The target is a glycolipid transfer protein domain-containing protein from Reduviidae.

Target sequence: MEVNNLDNEHSDSKYCNLRFLSNSLNSCLLDGDDIHLGHYLDSYKELKKFCHLMGSVFGFVASEIESKTGILEQFRKEDECGNFVTMKNMIKHEKDQGVLKNINYISGCRTLLLLNRGLDFLKTFLQRISKLNPNEGTASVGKQSYEETLAHHHVWYVRAGARLAMITMPSKQNLLNYVLGDTQDCMLQYLPEVVEAANRVHARTYNTLKAHNLLELA

Starting minibinder sequence: NPALDEALDLVDRLQAVANRKSGGDRKRARENAAFFDWFRELLREFAGDPDIMRRQIEALREFLPADKN

Computed backbone of the complex, before any changes:
Amino acid sequence: MEVNNLDNEHSDSKYCNLRFLSNSLNSCLLDGDDIHLGHYLDSYKELKKFCHLMGSVFGFVASEIESKTGILEQFRKEDECGNFVTMKNMIKHEKDQGVLKNINYISGCRTLLLLNRGLDFLKTFLQRISKLNPNEGTASVGKQSYEETLAHHHVWYVRAGARLAMITMPSKQNLLNYVLGDTQDCMLQYLPEVVEAANRVHARTYNTLKAHNLLELA
Amino acid sequence: NPALDEALDLVDRLQAVANRKSGGDRKRARENAAFFDWFRELLREFAGDPDIMRRQIEALREFLPADKN
Repeated sequence: MEVNNLDNEHSDSKYCNLRFLSNSLNSCLLDGDDIHLGHYLDSYKELKKFCHLMGSVFGFVASEIESKTGILEQFRKEDECGNFVTMKNMIKHEKDQGVLKNINYISGCRTLLLLNRGLDFLKTFLQRISKLNPNEGTASVGKQSYEETLAHHHVWYVRAGARLAMITMPSKQNLLNYVLGDTQDCMLQYLPEVVEAANRVHARTYNTLKAHNLLELA
Repeated sequence: NPALDEALDLVDRLQAVANRKSGGDRKRARENAAFFDWFRELLREFAGDPDIMRRQIEALREFLPADKN
């Protein structure tokens, strides 16, 4: 976490801290087109808070985030040799161990691919939300974001669940009240920066996995 | 709540279809169960809103084969 006066309020807030999220996403971006997995997980901790604050509508997304980040967190906790510090460390390690074709091994690379698909949805959703007037509903934006990013990876009943969830979506004003509460005036200015940083993290992650022929792991 | 009961019945039927298409794979059935429990949670949360419940029931029916019995 970066130390400055504006960050000293953030860690115990029940609301989503968009400044912290922007800073942690940018901190993922290491020299050499690499991704720092610790900062990536910090970013996802805040994105999980966003999903929890949205309520049951994002309950499955929150559960998937919890499961997938837990896998990477466990790899990093057990890591004695620096194999899970960065994305490229992890890719080299799992390729060297020959485990990526083993169906009984829950790979960090596959887990990162799935998290990157989730990031694509979340950043796209946030970007579209930013363009709405306060009284507009968010259901259409949620549906469009889902269709552009996750829908083609999902089987029919997962798509059915997304449709049921979109029926329950709030207005933008209510969404911001749930997610940012009384911090809106301070935090909302960071939303464009969050989207920009998430775009860069997503693109780098996608391109690196593609270059290593790992997009087919899921 | 009759609307909620109808919606939950539709979810049970949807889950049965999903499990049949999984070919009896027990691991897949357990994964499906967790996902369909989330459906039930979502329905229960909005059970007090008749317009949302009506729309969700209509959507669930669109994903199911016509009920002839």

Every structure and binding effect described here is computed, not measured.

Does F63V make this design a weaker binder of the target?

Prediction: No, computed binding is about the same. On the binder's third helix, Phe63 rests against the target's Ala160 and Arg163. The smaller valine keeps Ala160 and trades Arg163 for the target's Trp156, which may be an even exchange. The starting design remains the parent, the best design so far and the basis for the next variant.

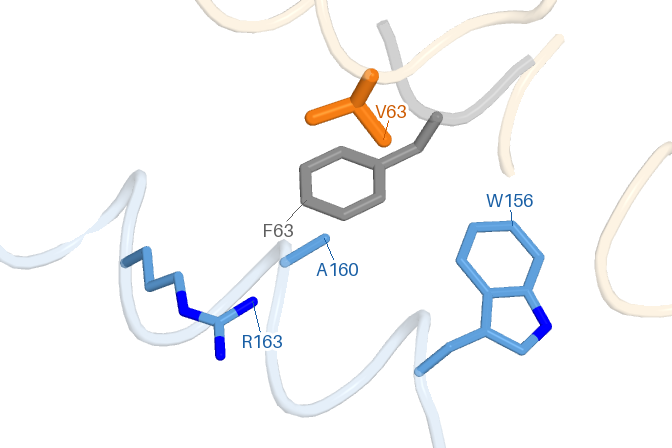
F63V beside the target's Trp156, Ala160 and Arg163, with the old side chain gray, the new one orange and target residues blue. Dashes in these pictures mark polar contacts in a single prediction; only those that persist from model to model count as bonds in the text.

Do E62D and F63L together leave binding unchanged?

Prediction: Yes, modelled binding is essentially unchanged, and the parent stays. In helix 3, the shorter Asp62 loses glutamate's salt bridge to the target's Arg163, and Leu63 touches only the target's Ala160. New contacts from binder Lys21 to target Trp156 and binder Leu42 to target Val57 may compensate.

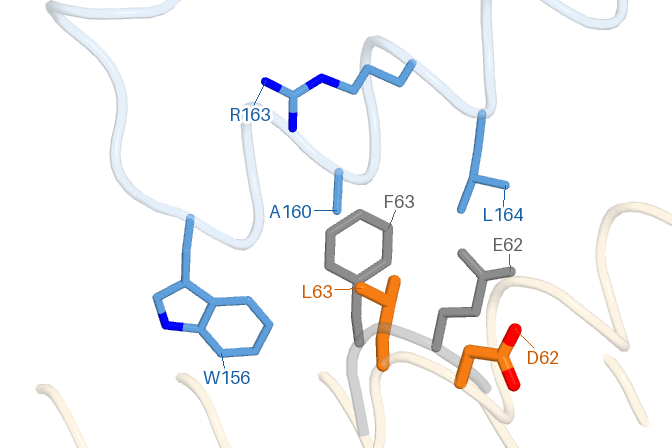
F63L and E62D near the target's Trp156, Ala160, Arg163 and Leu164.

Is the variant with F46D and L60Q an improvement over the parent?

Prediction: No, it is a large step backward. The parent's Phe46, in helix 2, lies against target Thr168, and its Leu60, in helix 3, against target Leu164. The variant cannot be placed reliably on the target, plausibly because charged and polar groups are poor replacements for this hydrophobic packing.

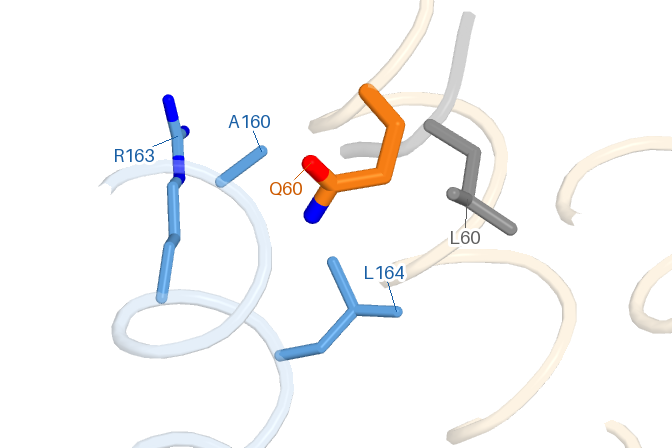
L60Q, laid onto the parent's pose, with the target's Ala160, Arg163 and Leu164.

Do A18Y and Q56V weaken binding?

Prediction: Yes, expected binding is far weaker. The parent's Ala18, in helix 1, sits against target Tyr157. Its Gln56, in helix 3, touches target Leu164 and Ile167 and hydrogen-bonds to the Leu164 backbone. No dependable complex emerges for the variant. Tyrosine may crowd the interface, and a valine side chain cannot form that hydrogen bond, but the effects cannot be separated.

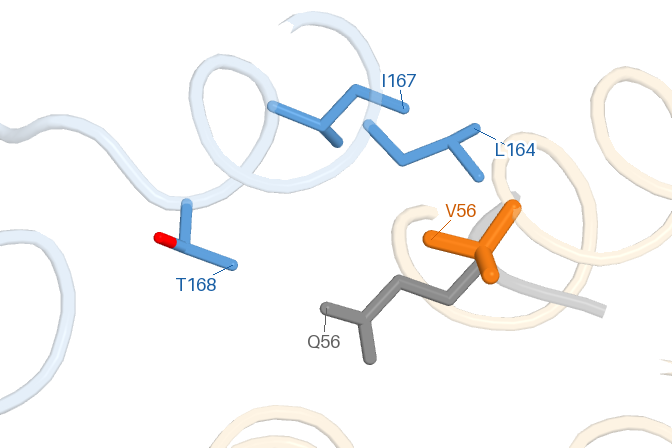
Q56V with the target's Leu164, Ile167 and Thr168.

Does N32R leave binding unchanged?

Prediction: No, computed binding goes up. In helix 2, Asn32 both touches and hydrogen-bonds to the target's Tyr157. Arginine gives up the bond but keeps the contact, and its long side chain and flat, charged tip may suit an aromatic ring. Binder Ala18 also gains target Trp156, and binder Ile52 gains target Thr168, suggesting a better overall fit. This variant becomes the parent.

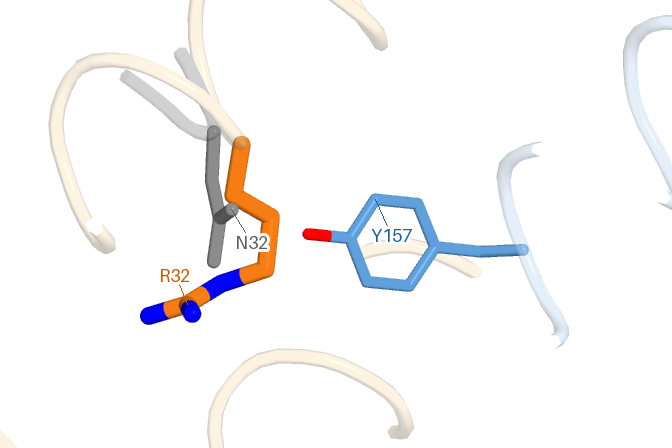
N32R beside the target's Tyr157.

Does the variant with R32D and Q56T improve on the parent?

Prediction: No, it is far worse. Asp32 stays against the target's Tyr157 and restores a hydrogen bond to it, while Thr56 keeps target Leu164 but loses Ile167. Elsewhere, binder Ala18 leaves target Trp156 and binder Phe35 leaves target Gly161, although the binder's Ile52 and Phe63 gain contacts. An added hydrogen bond apparently cannot make up for the altered packing.

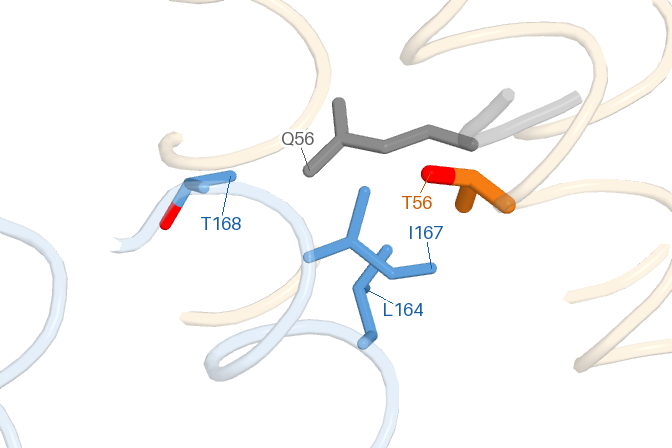
Q56T near the target's Leu164, Ile167 and Thr168.

Do R32M, L42K and F46Y make the design a weaker binder?

Prediction: Yes, it is expected to be much weaker, and its bound position is uncertain. Along the parent's second helix, Arg32 meets target Tyr157, Leu42 meets target Ser56, Ala165 and Thr168, and Phe46 also meets Thr168. Burying a lysine's charge in place of Leu42 could be costly, though the methionine and tyrosine may contribute too.

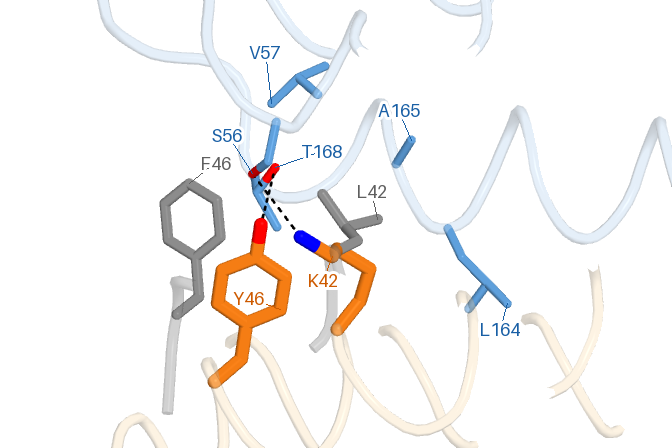
L42K and F46Y with the target's Ser56, Val57, Leu164, Ala165 and Thr168.

Is binding the same after L60P?

Prediction: No, modelled binding falls sharply. Proline touches the target's Leu164 just as leucine does, so the contacts do not explain the drop. A likely cause is strain in the binder's third helix, since proline lacks the backbone NH needed for helical hydrogen bonding.

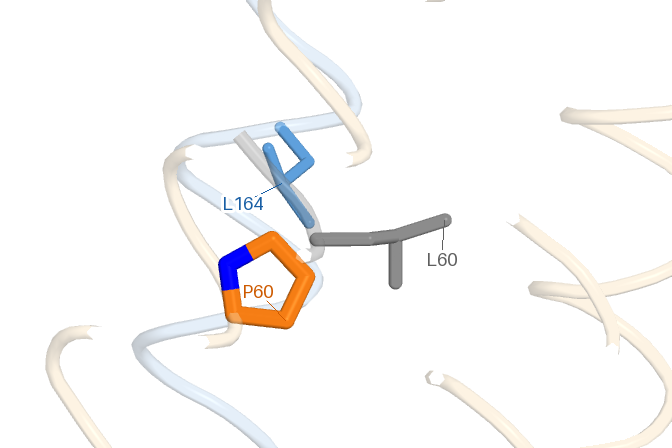
L60P beside the target's Leu164.

Is the variant with R55L and Q56L better than the parent?

Prediction: No, it is on par, and neither substitution is kept. In helix 3, Leu55 contacts the target's Ile167 as arginine does. Leu56 retains glutamine's contacts with target Leu164 and Ile167 and adds Thr168, which binder Ile52 loses. The patch seems to accept leucines, with packing redistributed among neighbors.

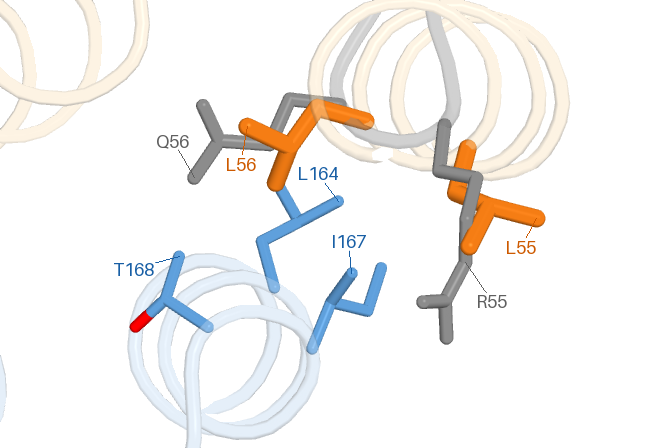
Q56L and R55L with the target's Leu164, Ile167 and Thr168.

Do R32W, F46L and F63Y weaken binding?

Prediction: Yes, computed binding is far weaker. Trp32 keeps target Tyr157 and adds Val155, Leu46 keeps target Thr168, and Tyr63 keeps target Ala160 but loses Arg163. The binder's Ala18, Phe35 and Ile52 also part from the target's Trp156, Tyr157 and Thr168, respectively. These scattered losses suggest a disturbed fit that cannot be assigned to any one substitution.

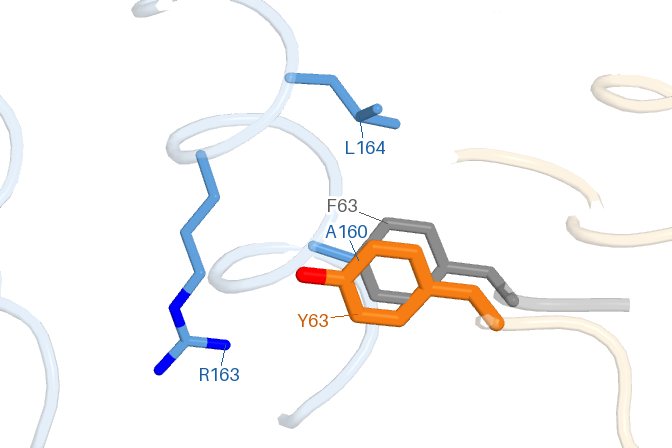
F63Y near the target's Ala160, Arg163 and Leu164.

Do Q56I and D67H leave binding unchanged?

Prediction: No, expected binding rises. Ile56 holds on to target Ile167 but lets go of Leu164. In the binder's terminal loop, Asp67 has no steady partner, whereas histidine lies against target Trp156. Binder Phe63 also shifts from target Arg163 to Trp156. Covering that large aromatic side chain may help, though neither substitution is tested alone. Both pass into the new parent.

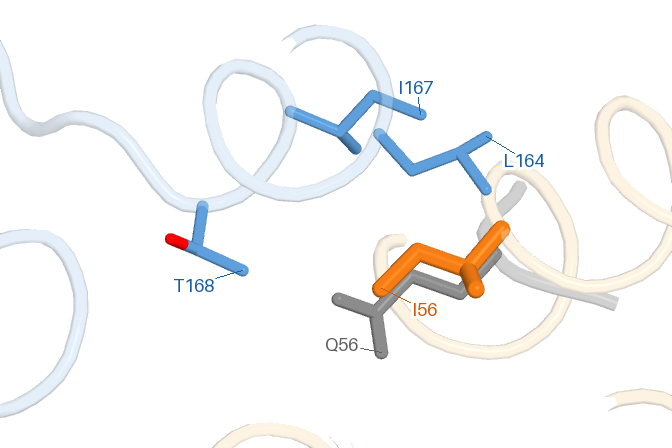
Q56I with the target's Leu164, Ile167 and Thr168.

Is the variant with F36M and W38S an improvement over the parent?

Prediction: No, it is a major setback. In helix 2, Met36 preserves phenylalanine's contact with target Tyr157. The parent's Trp38 spans the target's Val57, Gly59, Phe60 and Ala165 and hydrogen-bonds to its Ser56 backbone, while serine reaches only Phe60. Binder Glu45 picks up a bond to that backbone, but binder Ala18 and Phe39 lose contacts. Removing the broad tryptophan ring is a plausible cost, although it is not isolated here.

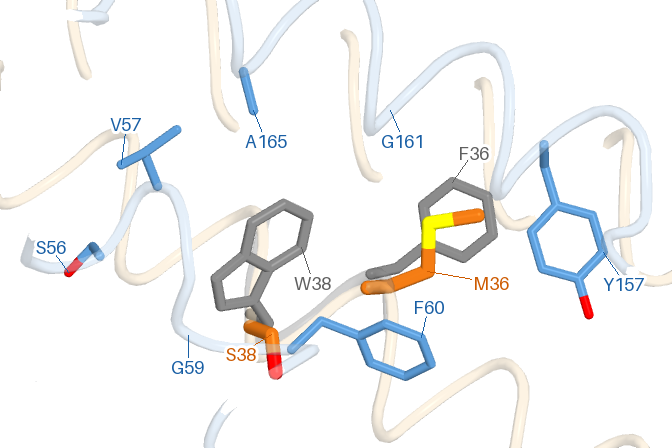
W38S and F36M with the target's Ser56, Val57, Gly59, Phe60, Tyr157, Gly161 and Ala165.

Do A18L, F36Y and F39D make the design a weaker binder?

Prediction: Yes, modelled binding is much weaker, with no trustworthy arrangement of the complex. The parent's Ala18 touches target Trp156 and Tyr157, its Phe36 touches Tyr157, and its Phe39, in helix 2, covers target Gly161 and Leu164. Aspartate would bring a charge to that nonpolar surface, and the other substitutions may add unwelcome bulk.

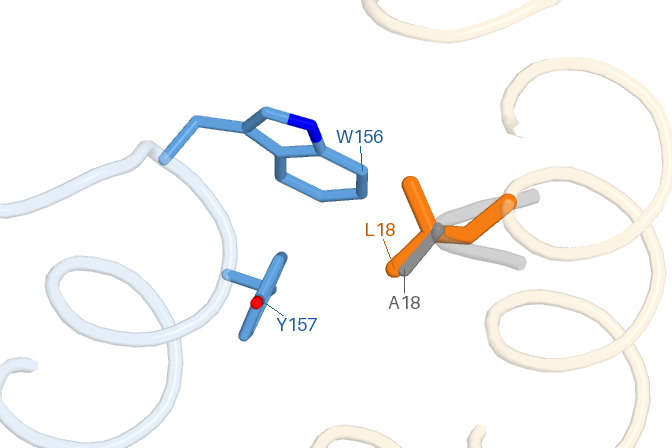
A18L beside the target's Trp156 and Tyr157.

Does binding stay the same with A18I, W38F and I56R?

Prediction: No, computed binding drops steeply. Ile18 keeps alanine's partners, and Arg56 touches target Leu164 as well as Ile167. Phe38 retains target Gly59 and Phe60 but loses Val57, Ala165 and the Ser56 hydrogen bond, for which its ring has no donor. Among other shifts, binder Val17 and Lys21 leave target Trp156, while binder Glu62 forms a salt bridge with target Arg163. The smaller ring at 38 and added bulk at 18 could both matter, as could the new charge.

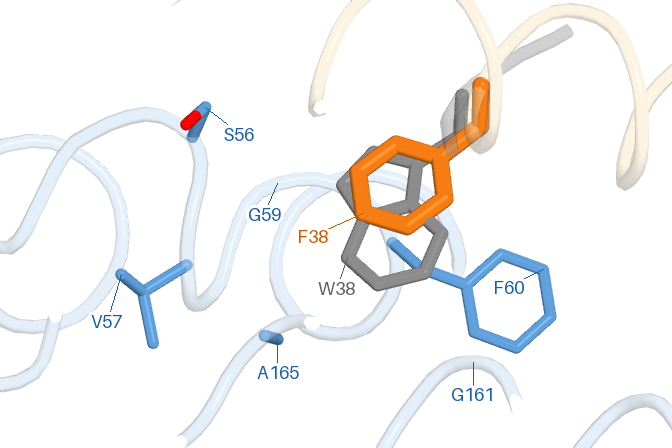
W38F with the target's Ser56, Val57, Gly59, Phe60, Gly161 and Ala165.

Does the variant with F39V, I56Q and A59L improve on the parent?

Prediction: Yes, it is an improvement. Val39 only grazes the target's Gly161 and Leu164, which phenylalanine covers, but binder Trp38 now reaches Gly161 and binder Leu42 reaches Leu164. In helix 3, Gln56 keeps target Ile167 and regains Leu164, backbone hydrogen bond included. Where Ala59 hardly meets the target, leucine settles against its Arg163 and Leu164. Moving bulk from helix 2 to helix 3 may improve the fit despite some lost contact with target Trp156 and Val57. All three substitutions are carried forward together.

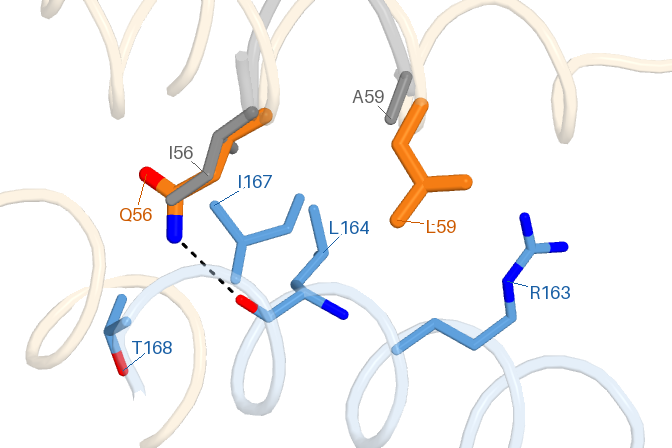
I56Q and A59L with the target's Arg163, Leu164, Ile167 and Thr168.

Do L14I, E31K and K68E weaken binding?

Prediction: No, expected binding is about the same, and the parent stays. In helix 1, Ile14 meets target Trp156 as leucine does. In helix 2, Glu31 has no steady target contact, while lysine forms a salt bridge with target Glu64 but also approaches target Lys68, so attraction and repulsion may cancel. The binder's own position 68, in a loop, makes no lasting contact either way, and its Leu42 loses target Leu164.

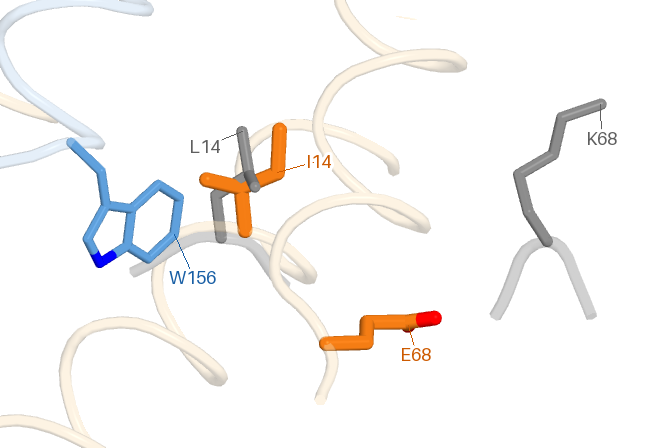
L14I and K68E, shown with the target's Trp156.

Does E31K alone leave binding unchanged?

Prediction: Yes, computed binding is much the same, and the substitution is not kept. Binder Lys31 again lies near the like-charged target Lys68, this time without a salt bridge. That the outcome is similar either way suggests that charge at this position matters little.

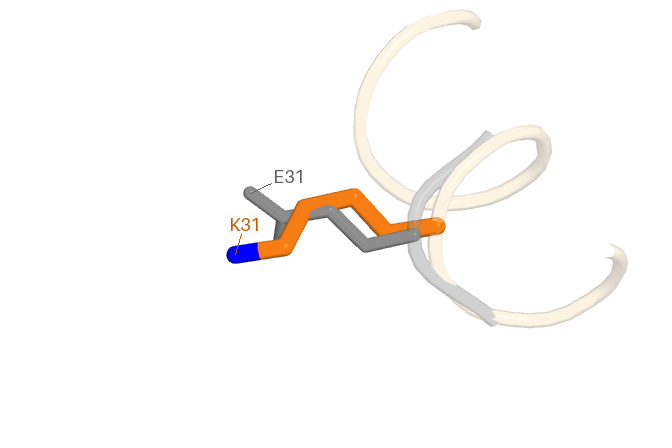
E31K, with no target residue close enough to be drawn.

Is the variant with E31K and E45D an improvement over the parent?

Prediction: No, it is on par, and the parent is retained. Binder Lys31 once more sits near target Lys68. In helix 2, Asp45 preserves glutamate's hydrogen bond to target Ser56 and also nestles against it, so either acidic side chain appears to serve.

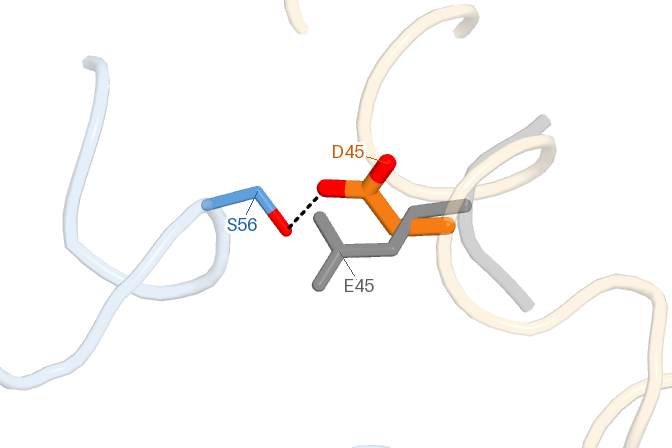
E45D beside the target's Ser56.

The best design overall is the variant made with F39V, I56Q and A59L. It differs from the start by N32R, F39V, A59L and D67H, and is predicted to bind far better, with a confidently modelled interface.

Its sequence is: NPALDEALDLVDRLQAVANRKSGGDRKRARERAAFFDWVRELLREFAGDPDIMRRQIELLREFLPAHKN

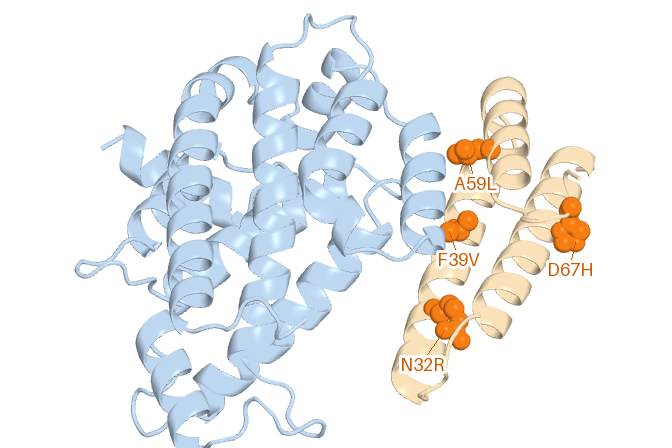
The whole final complex, with the target pale blue, the binder pale orange and side chains that differ from the start as orange spheres.

The predictions favor a largely hydrophobic binder face covering the target from Trp156 to Thr168 and from Ser56 to Phe60. On helix 1, nonpolar Leu14, Val17 and a small Ala18 meet target Trp156. On helix 2, arginine is preferred to asparagine at 32, joining Phe35 and Phe36 around target Tyr157. Binder Trp38 supplies a broad ring and a hydrogen-bond donor, and Leu42 and Phe46 extend the packing to target Thr168.

On helix 3, the favored arrangement sets Ile52, Gln56, Leu59 and Leu60 along the target's Leu164 and Ile167, with glutamine bonding to the backbone and the larger Leu59 accompanied by a smaller Val39 on helix 2. Binder His67 arrives in an improved variant but has no steady contact in the final complex, so its role is uncertain. Binder positions 14, 31, 45, 55, 62 and 63 tolerate some change, and salt bridges seem to count for less than packing.

The predictions argue against proline at binder position 60. They also disfavor charges at 39, 42 or 46, a smaller residue at 38 and a larger one at 18, although those warnings all come from variants with several substitutions.